# Side-chain substitutions at a nanobody interface

The target is a dienelactone hydrolase domain-containing protein from Agaricomycetes.

Target sequence: MSACKDCFKGVRHEGTPEGKWEKIAGVDCYISTPSGAYAKEKVLLLLADAFGPVLPNNQLLADDFARNGFKVVAPDYFAGEAVPDEIMNDPERVAKFDIPAWCAKNGNGARRPLIHAVIDALKAEGVTDFGATGYCFGGWYTFDLASDRLIKAASVSHPSFLKSPEDLEKYANNAIAPLLINSCEVDDQFPLAAQAQADAILGNGKFAPGYKRTYWEGCVHGFAVRGDMSDPKVKAGKEGAFEATVQWMKEHL

Starting nanobody, numbered sequentially along the chain: EVQLVESGGGVVQPGGSLRLSCAASGFTIEYYTLYWYRQAAGIERELIASISPAGITDYVDSVKGRFTISRDNSENTMYLQMNSLRAEDTGLYYCASKPWFRSTRDERYYYWGQGTLVTVSS

Predicted starting complex, target first:
Amino acid sequence: MSACKDCFKGVRHEGTPEGKWEKIAGVDCYISTPSGAYAKEKVLLLLADAFGPVLPNNQLLADDFARNGFKVVAPDYFAGEAVPDEIMNDPERVAKFDIPAWCAKNGNGARRPLIHAVIDALKAEGVTDFGATGYCFGGWYTFDLASDRLIKAASVSHPSFLKSPEDLEKYANNAIAPLLINSCEVDDQFPLAAQAQADAILGNGKFAPGYKRTYWEGCVHGFAVRGDMSDPKVKAGKEGAFEATVQWMKEHL
Amino acid sequence: EVQLVESGGGVVQPGGSLRLSCAASGFTIEYYTLYWYRQAAGIERELIASISPAGITDYVDSVKGRFTISRDNSENTMYLQMNSLRAEDTGLYYCASKPWFRSTRDERYYYWGQGTLVTVSS
């Protein structure tokens, strides 16, 4: 290992998860704790994509944030009903997966009570400062928590289901959390037009708490969690989004 | 069963207008990205417009300002309003849908319509 600064450790692309599963308010949560000293009153919420914290990629992300000094709590807010990972690369399984039924049960807002229950329980244990880093579907919940002023620092990567400009304006009008958006070239859920609207509404000092957007050429929706690491642009996007998020949370959480 | 059915194609003169519809059954369009593709004779099918679940639209340069994609979730239907039509707009127009959780435009995972023919001739 190079004798780099002791302040940043990069994201891993492979490995064995190092965290623990615990129930908090009846919700299964993947928890990663720093090995050294950390601020016990602070929690970084990892709000996973539709595949949930049961996906090893999301567990490794949580562990990597913990290696940078953050106590990470990743609630399984799908309560065991996250989209099965195996359907990503199997057309027969995709054809049999009842997407409409899943969306009817797990659509925007349906899992809000589980996330809130975890936050309330952590507050009762002495946590006073929450940040959130949300991926895809978890980006929507990150916006939701920020607009309700339940978190003090926010990061989203390739967020899903955000209405543009409506949800961007709501953030600007209601949130106090500085916002980082990690965005990419090909993302039907947060396309270039929505990225430009985010800059117009929140950028150039218009959102006083702070705003930053990264942009990753050659990347597609999901790039911050998984992708072909043999493609240098895909690798750069995953590593860059992680680094930007760590720096954001060190500055604002 | 999942189906997408296009309608509204026909023959028009250059400069004319058509409105295509894509009616979905077997799923609700609310949680899907929806697409219009077109295929001219001898050419690969091309994506021309998209609309996200949040209503965010995108267009290929050759149709920007002339075509408008829209969705009506209550009618479970997507539309393409085509104005200022040109001869090069002639082709078979397909609607398609992608589940919101798919990260790539891998057409193997889309639901596809059968297509509706648009002919622009002088």

Every statement about binding comes from a predicted interface, so structures and outcomes alike are computed, not measured.

## 1. T57W and W100V

With T57W in CDR2 and W100V in CDR3, predicted binding is weaker than at the start, which remains the running best. Neither design has a reliably modelled pose, so contacts cannot explain the difference.

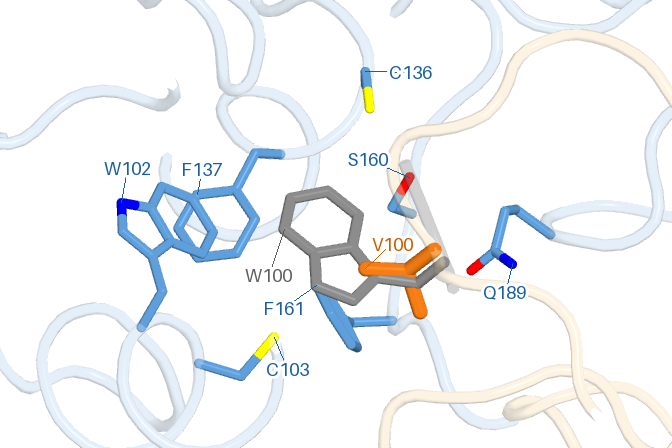
W100V near target Trp102, Phe137 and Phe161, with the old side chain gray, the new one orange and target residues blue. Dashes in these pictures mark polar contacts in a single prediction; the text counts only contacts that most of the models share.

## 2. T33S and R102L

Pairing T33S in CDR1 with R102L in CDR3 is expected to enhance affinity, and both are carried forward. A defined pose emerges, with binder Ser33 against target Asp188 and binder Leu102 against Met88 in a target helix. Leucine plausibly suits methionine better than charged arginine does, although neither substitution is tested alone.

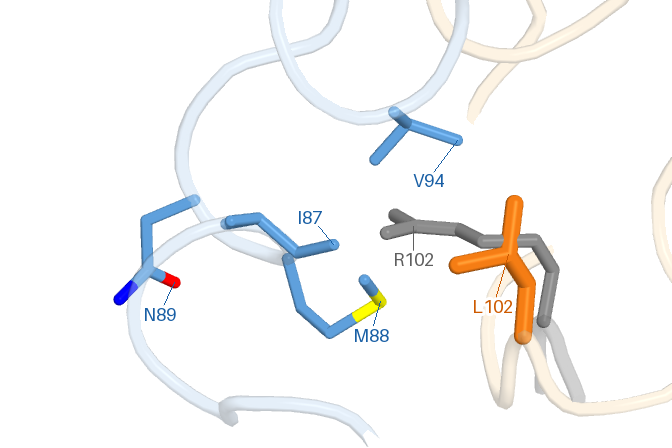
R102L beside target Ile87, Met88 and Val94.

## 3. T57M and F101T

The modelled interface deteriorates sharply with T57M and F101T, and neither is kept. Binder Thr57 only grazes target Ala193, whereas Phe101 in CDR3 rests against target Val83 and Ile99. Losing that hydrophobic ring may be the main reason the pose becomes uncertain.

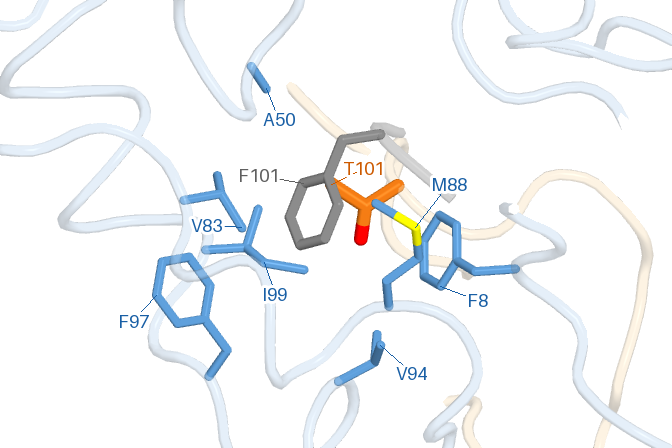
F101T among target Val83, Phe97 and Ile99.

## 4. T28R

T28R in CDR1 leaves predicted binding essentially unchanged, and the running best stands. The threonine just brushes target Pro100, and arginine finds no lasting partner, suggesting a peripheral position. Binder Tyr109 also loses its hydrogen bond to the target's Met88 backbone, without evident cost.

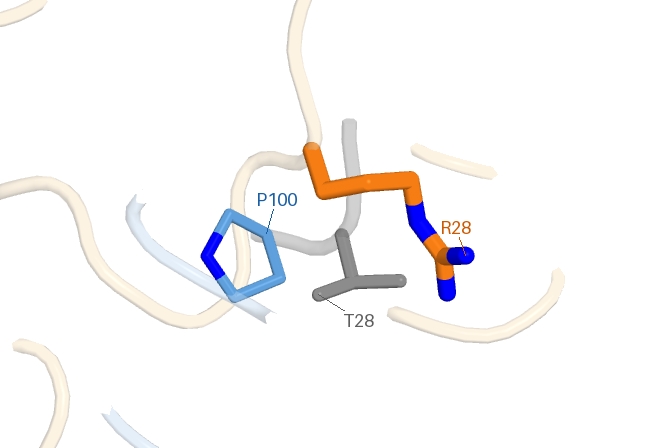
T28R near target Pro100.

## 5. W100A and L102A

The predicted effect of W100A with L102A is strongly negative, and the design is set aside. In the running best, binder Trp100 lies against a largely hydrophobic target patch including Ala50, Trp102, Phe137 and Phe161, while binder Leu102 meets Met88. Alanines are probably too small to cover these surfaces, and no dependable pose remains.

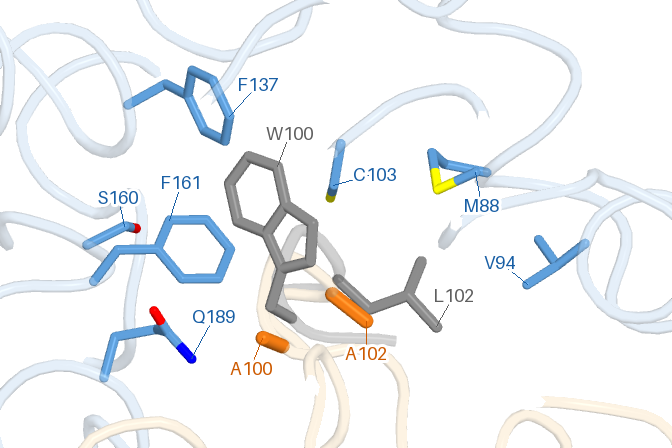
W100A and L102A with target Met88, Phe137 and Phe161.

## 6. P53S and Y109G

Combining P53S in CDR2 with Y109G in CDR3 is expected to reduce affinity, so neither is retained. Binder Pro53 normally contacts target Phe161 and Gln189. Binder Tyr109 lies across target Met88, Pro91 and Val94 and hydrogen-bonds to the Met88 backbone. The new design cannot be placed reliably, perhaps because it sheds packing surface and loosens both loops.

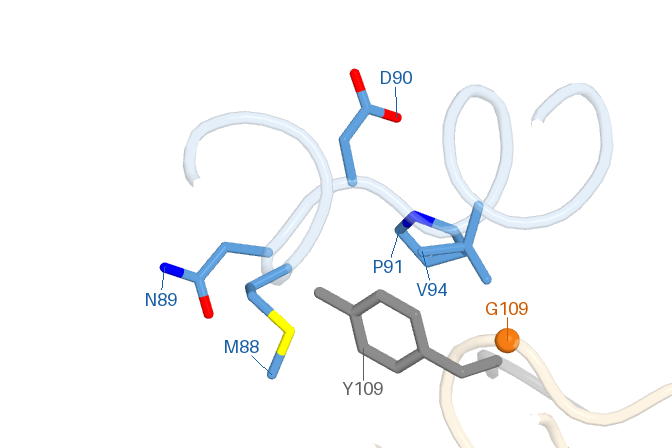
Y109G beside target Met88, Pro91 and Val94.

## 7. E30A and Y109K

E30A and Y109K give weaker predicted binding and are dropped. Glu30 in CDR1 has only a glancing contact with target Asn108, so the tyrosine seems the greater loss. Flexible, charged lysine is a poor substitute for a ring on nonpolar helical residues, though the resulting pose is too uncertain to confirm this explanation.

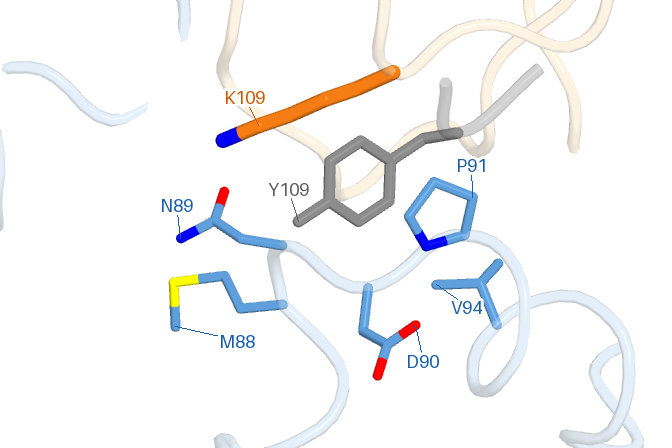
Y109K beside target Met88, Pro91 and Val94.

## 8. F101Y and R105F

With F101Y and R105F, both in CDR3, predicted binding is much weaker, and the running best is unchanged. Binder Phe101 contacts target Val83 and Ile99, and binder Arg105 contacts Val186, but their replacements yield no trustworthy pose. A hydroxyl in nonpolar surroundings, the loss of a positive charge, or both could be responsible.

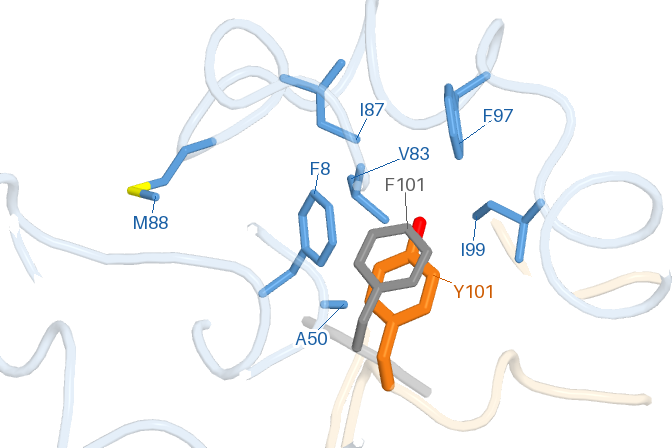
F101Y among target Val83, Met88 and Ile99.

## 9. L102Y and R108M

The CDR3 substitutions L102Y and R108M have a negative predicted effect and are not adopted. Binder Met108 meets target Pro91 as the arginine does. Binder Tyr102, however, trades leucine's packing against target Met88 for marginal contacts with Ile87 and Val94, suggesting that the larger ring fits less well.

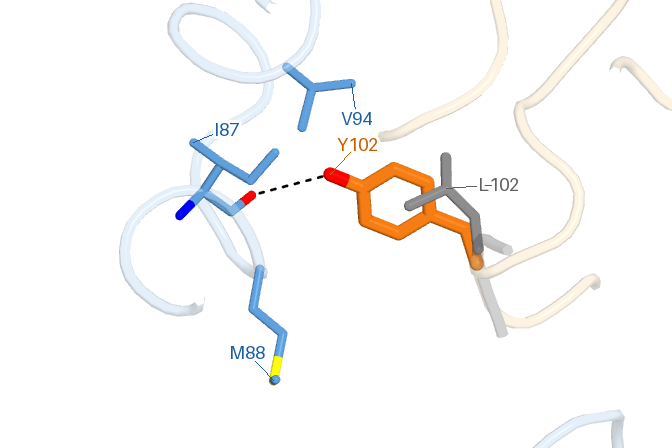
L102Y near target Ile87, Met88 and Val94.

## 10. I56N

I56N in CDR2 is expected to enhance affinity greatly, and this design becomes the running best. Isoleucine simply rests against target Ser164, Pro191 and Ala194. Asparagine keeps the Pro191 contact and hydrogen-bonds to the backbone of target Leu162, Ser164 and Gln189. The gain belongs to this single substitution, probably because its amide, both donor and acceptor, satisfies exposed backbone groups in the target's loops.

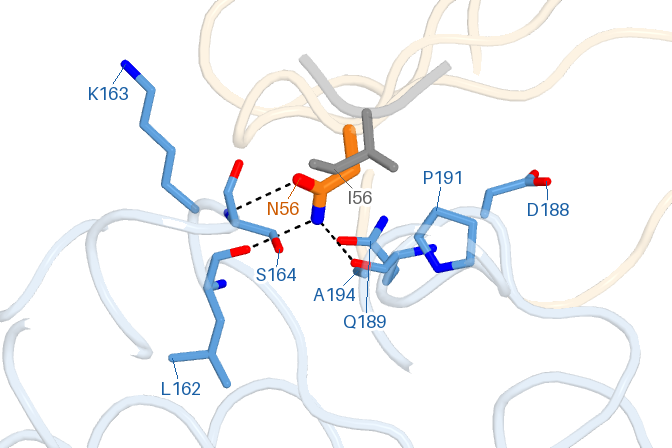
I56N among target Leu162, Ser164, Gln189 and Pro191.

## 11. S33T and W100F

With S33T and W100F, the modelled interface improves, and both enter the running best. Restoring binder Thr33 exchanges serine's hydrogen bond to target Gln189 for packing against Asp188. Binder Phe100 retains target Ala50, Trp102 and Phe161, gives up Cys136 and Phe137, and picks up Ile99 and Cys103. Its neighbor Phe101 now reaches target Val94. The smaller ring may seat CDR3 better, but the two contributions cannot be separated.

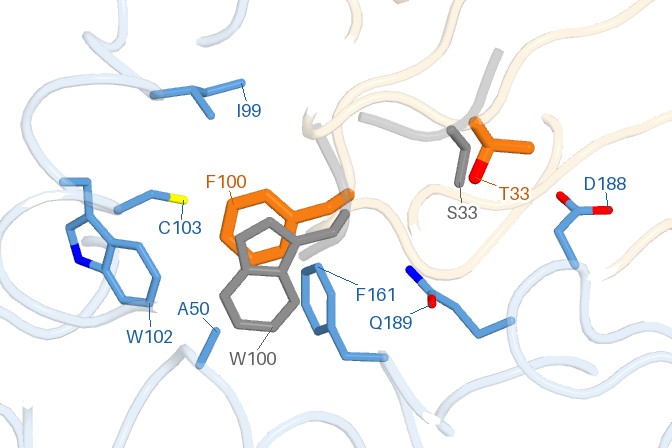
W100F and S33T with target Ile99, Trp102, Phe161 and Asp188.

## 12. F100T and S103G

Predicted binding weakens with F100T and S103G, so both are discarded. Binder Thr100 makes no persistent contact with the hydrophobic patch, and Gly103 scarcely reaches target His221, against which the serine sits. Binder Tyr31 and Phe101 also lose target Ile99 and Val94, respectively, hinting that the ring at position 100 supports the packing around it.

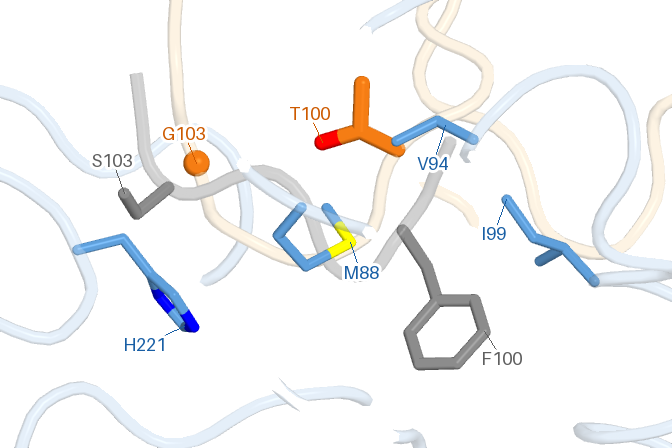
F100T and S103G near target Val94, Ile99 and His221, with the old binder laid onto the new pose.

## 13. P53Y and Y111L

The predicted effect of P53Y with Y111L is negative, leaving the running best in place. Binder Tyr53 keeps target Phe161 and hydrogen-bonds to Asn108, while binder Thr33 and Ser52 engage target Gln189 in proline's place. However, binder Tyr31 loses Phe161, and Leu111 in CDR3 lacks tyrosine's packing and backbone hydrogen bond with target Ala95. The losses apparently outweigh the gains.

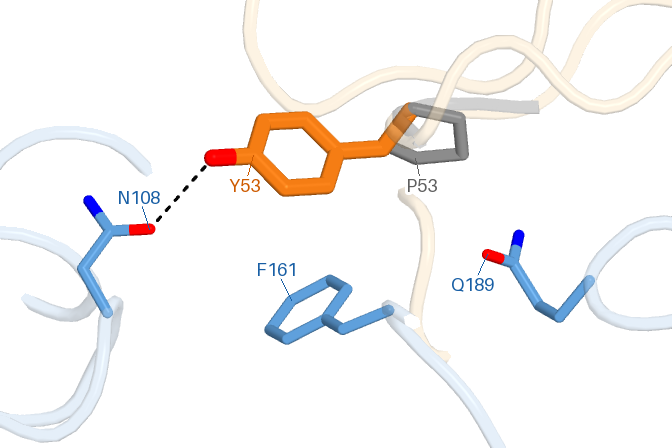
P53Y beside target Asn108, Phe161 and Gln189.

## 14. S52K and S103N

With S52K and S103N, the modelled interface deteriorates greatly, and neither is carried forward. Binder Asn103 still meets target His221. In CDR2, Lys52 presses against target Asp188 and Pro191, where serine only skims Asp188 and Gln189.

The pose shifts, creating contacts that include a salt bridge from binder Glu30 to target Lys163. Meanwhile, binder Tyr31 loses target Ile99, and binder Tyr35 loses its packing and hydrogen bond with Asp188. The long lysine may displace the nanobody, though asparagine could contribute.

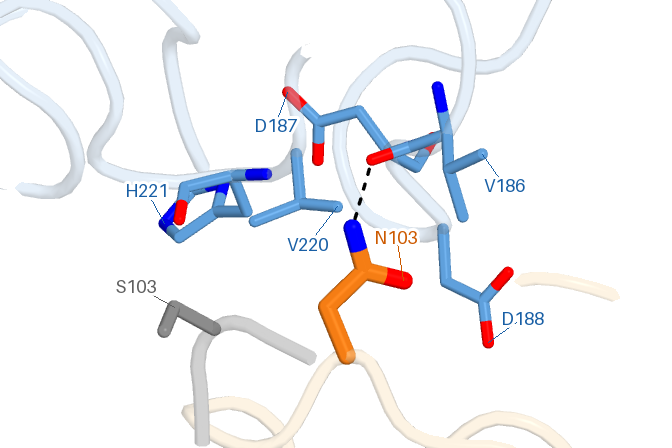
S103N near target Val186, Asp188 and His221.

## 15. T104G

T104G in CDR3 is predicted to be roughly neutral and is not kept. Threonine has no stable target partner, and glycine only brushes target Asp188 and Val220. Binder Ser103 gains a hydrogen bond to the target's His221 backbone, with no clear net benefit.

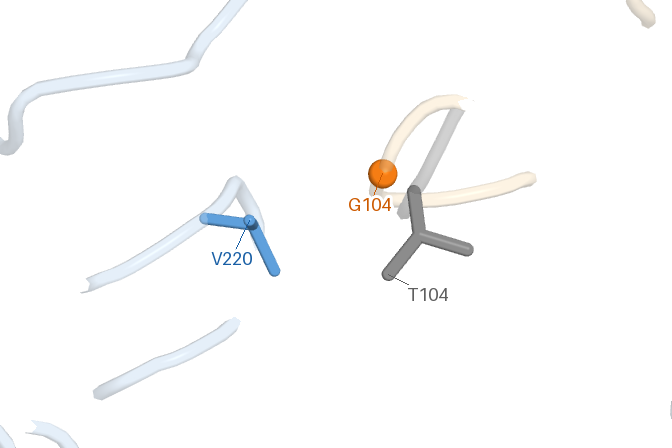
T104G near target Val220.

## What the predictions favor

Design 11 is the best overall. It differs from the start by I56N, W100F and R102L, with much stronger predicted binding and a confidently modelled interface.

Final sequence: EVQLVESGGGVVQPGGSLRLSCAASGFTIEYYTLYWYRQAAGIERELIASISPAGNTDYVDSVKGRFTISRDNSENTMYLQMNSLRAEDTGLYYCASKPFFLSTRDERYYYWGQGTLVTVSS

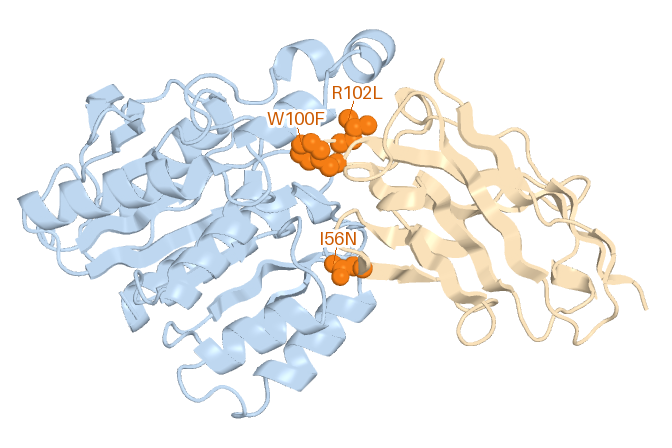
The final complex, with the target pale blue, the binder pale orange and side chains that differ from the start as orange spheres.

The predictions favor a hydrophobic CDR3 center: Phe100 against target Trp102 and Phe161, Phe101 against Val83 and Ile99, and Leu102 against Met88. Binder Tyr109 and Tyr111 add packing and backbone hydrogen bonds at target Met88 and Ala95.

The target's loops call for polar partners as well. The clearest preference is for asparagine at binder position 56, where its amide reaches the target backbone. In the final model, target Asp188 also accepts a hydrogen bond from binder Tyr35 and forms salt bridges with binder Lys98 and Arg105.

Designs fare worse in the predictions when they carry small residues at binder position 100, threonine at 101, tyrosine at 101 or 102, lysine at 52, or replacements for Pro53, Tyr109 or Tyr111. These cautions come from paired substitutions, so each is an inference. Positions 28 and 104 appear indifferent to the changes tried.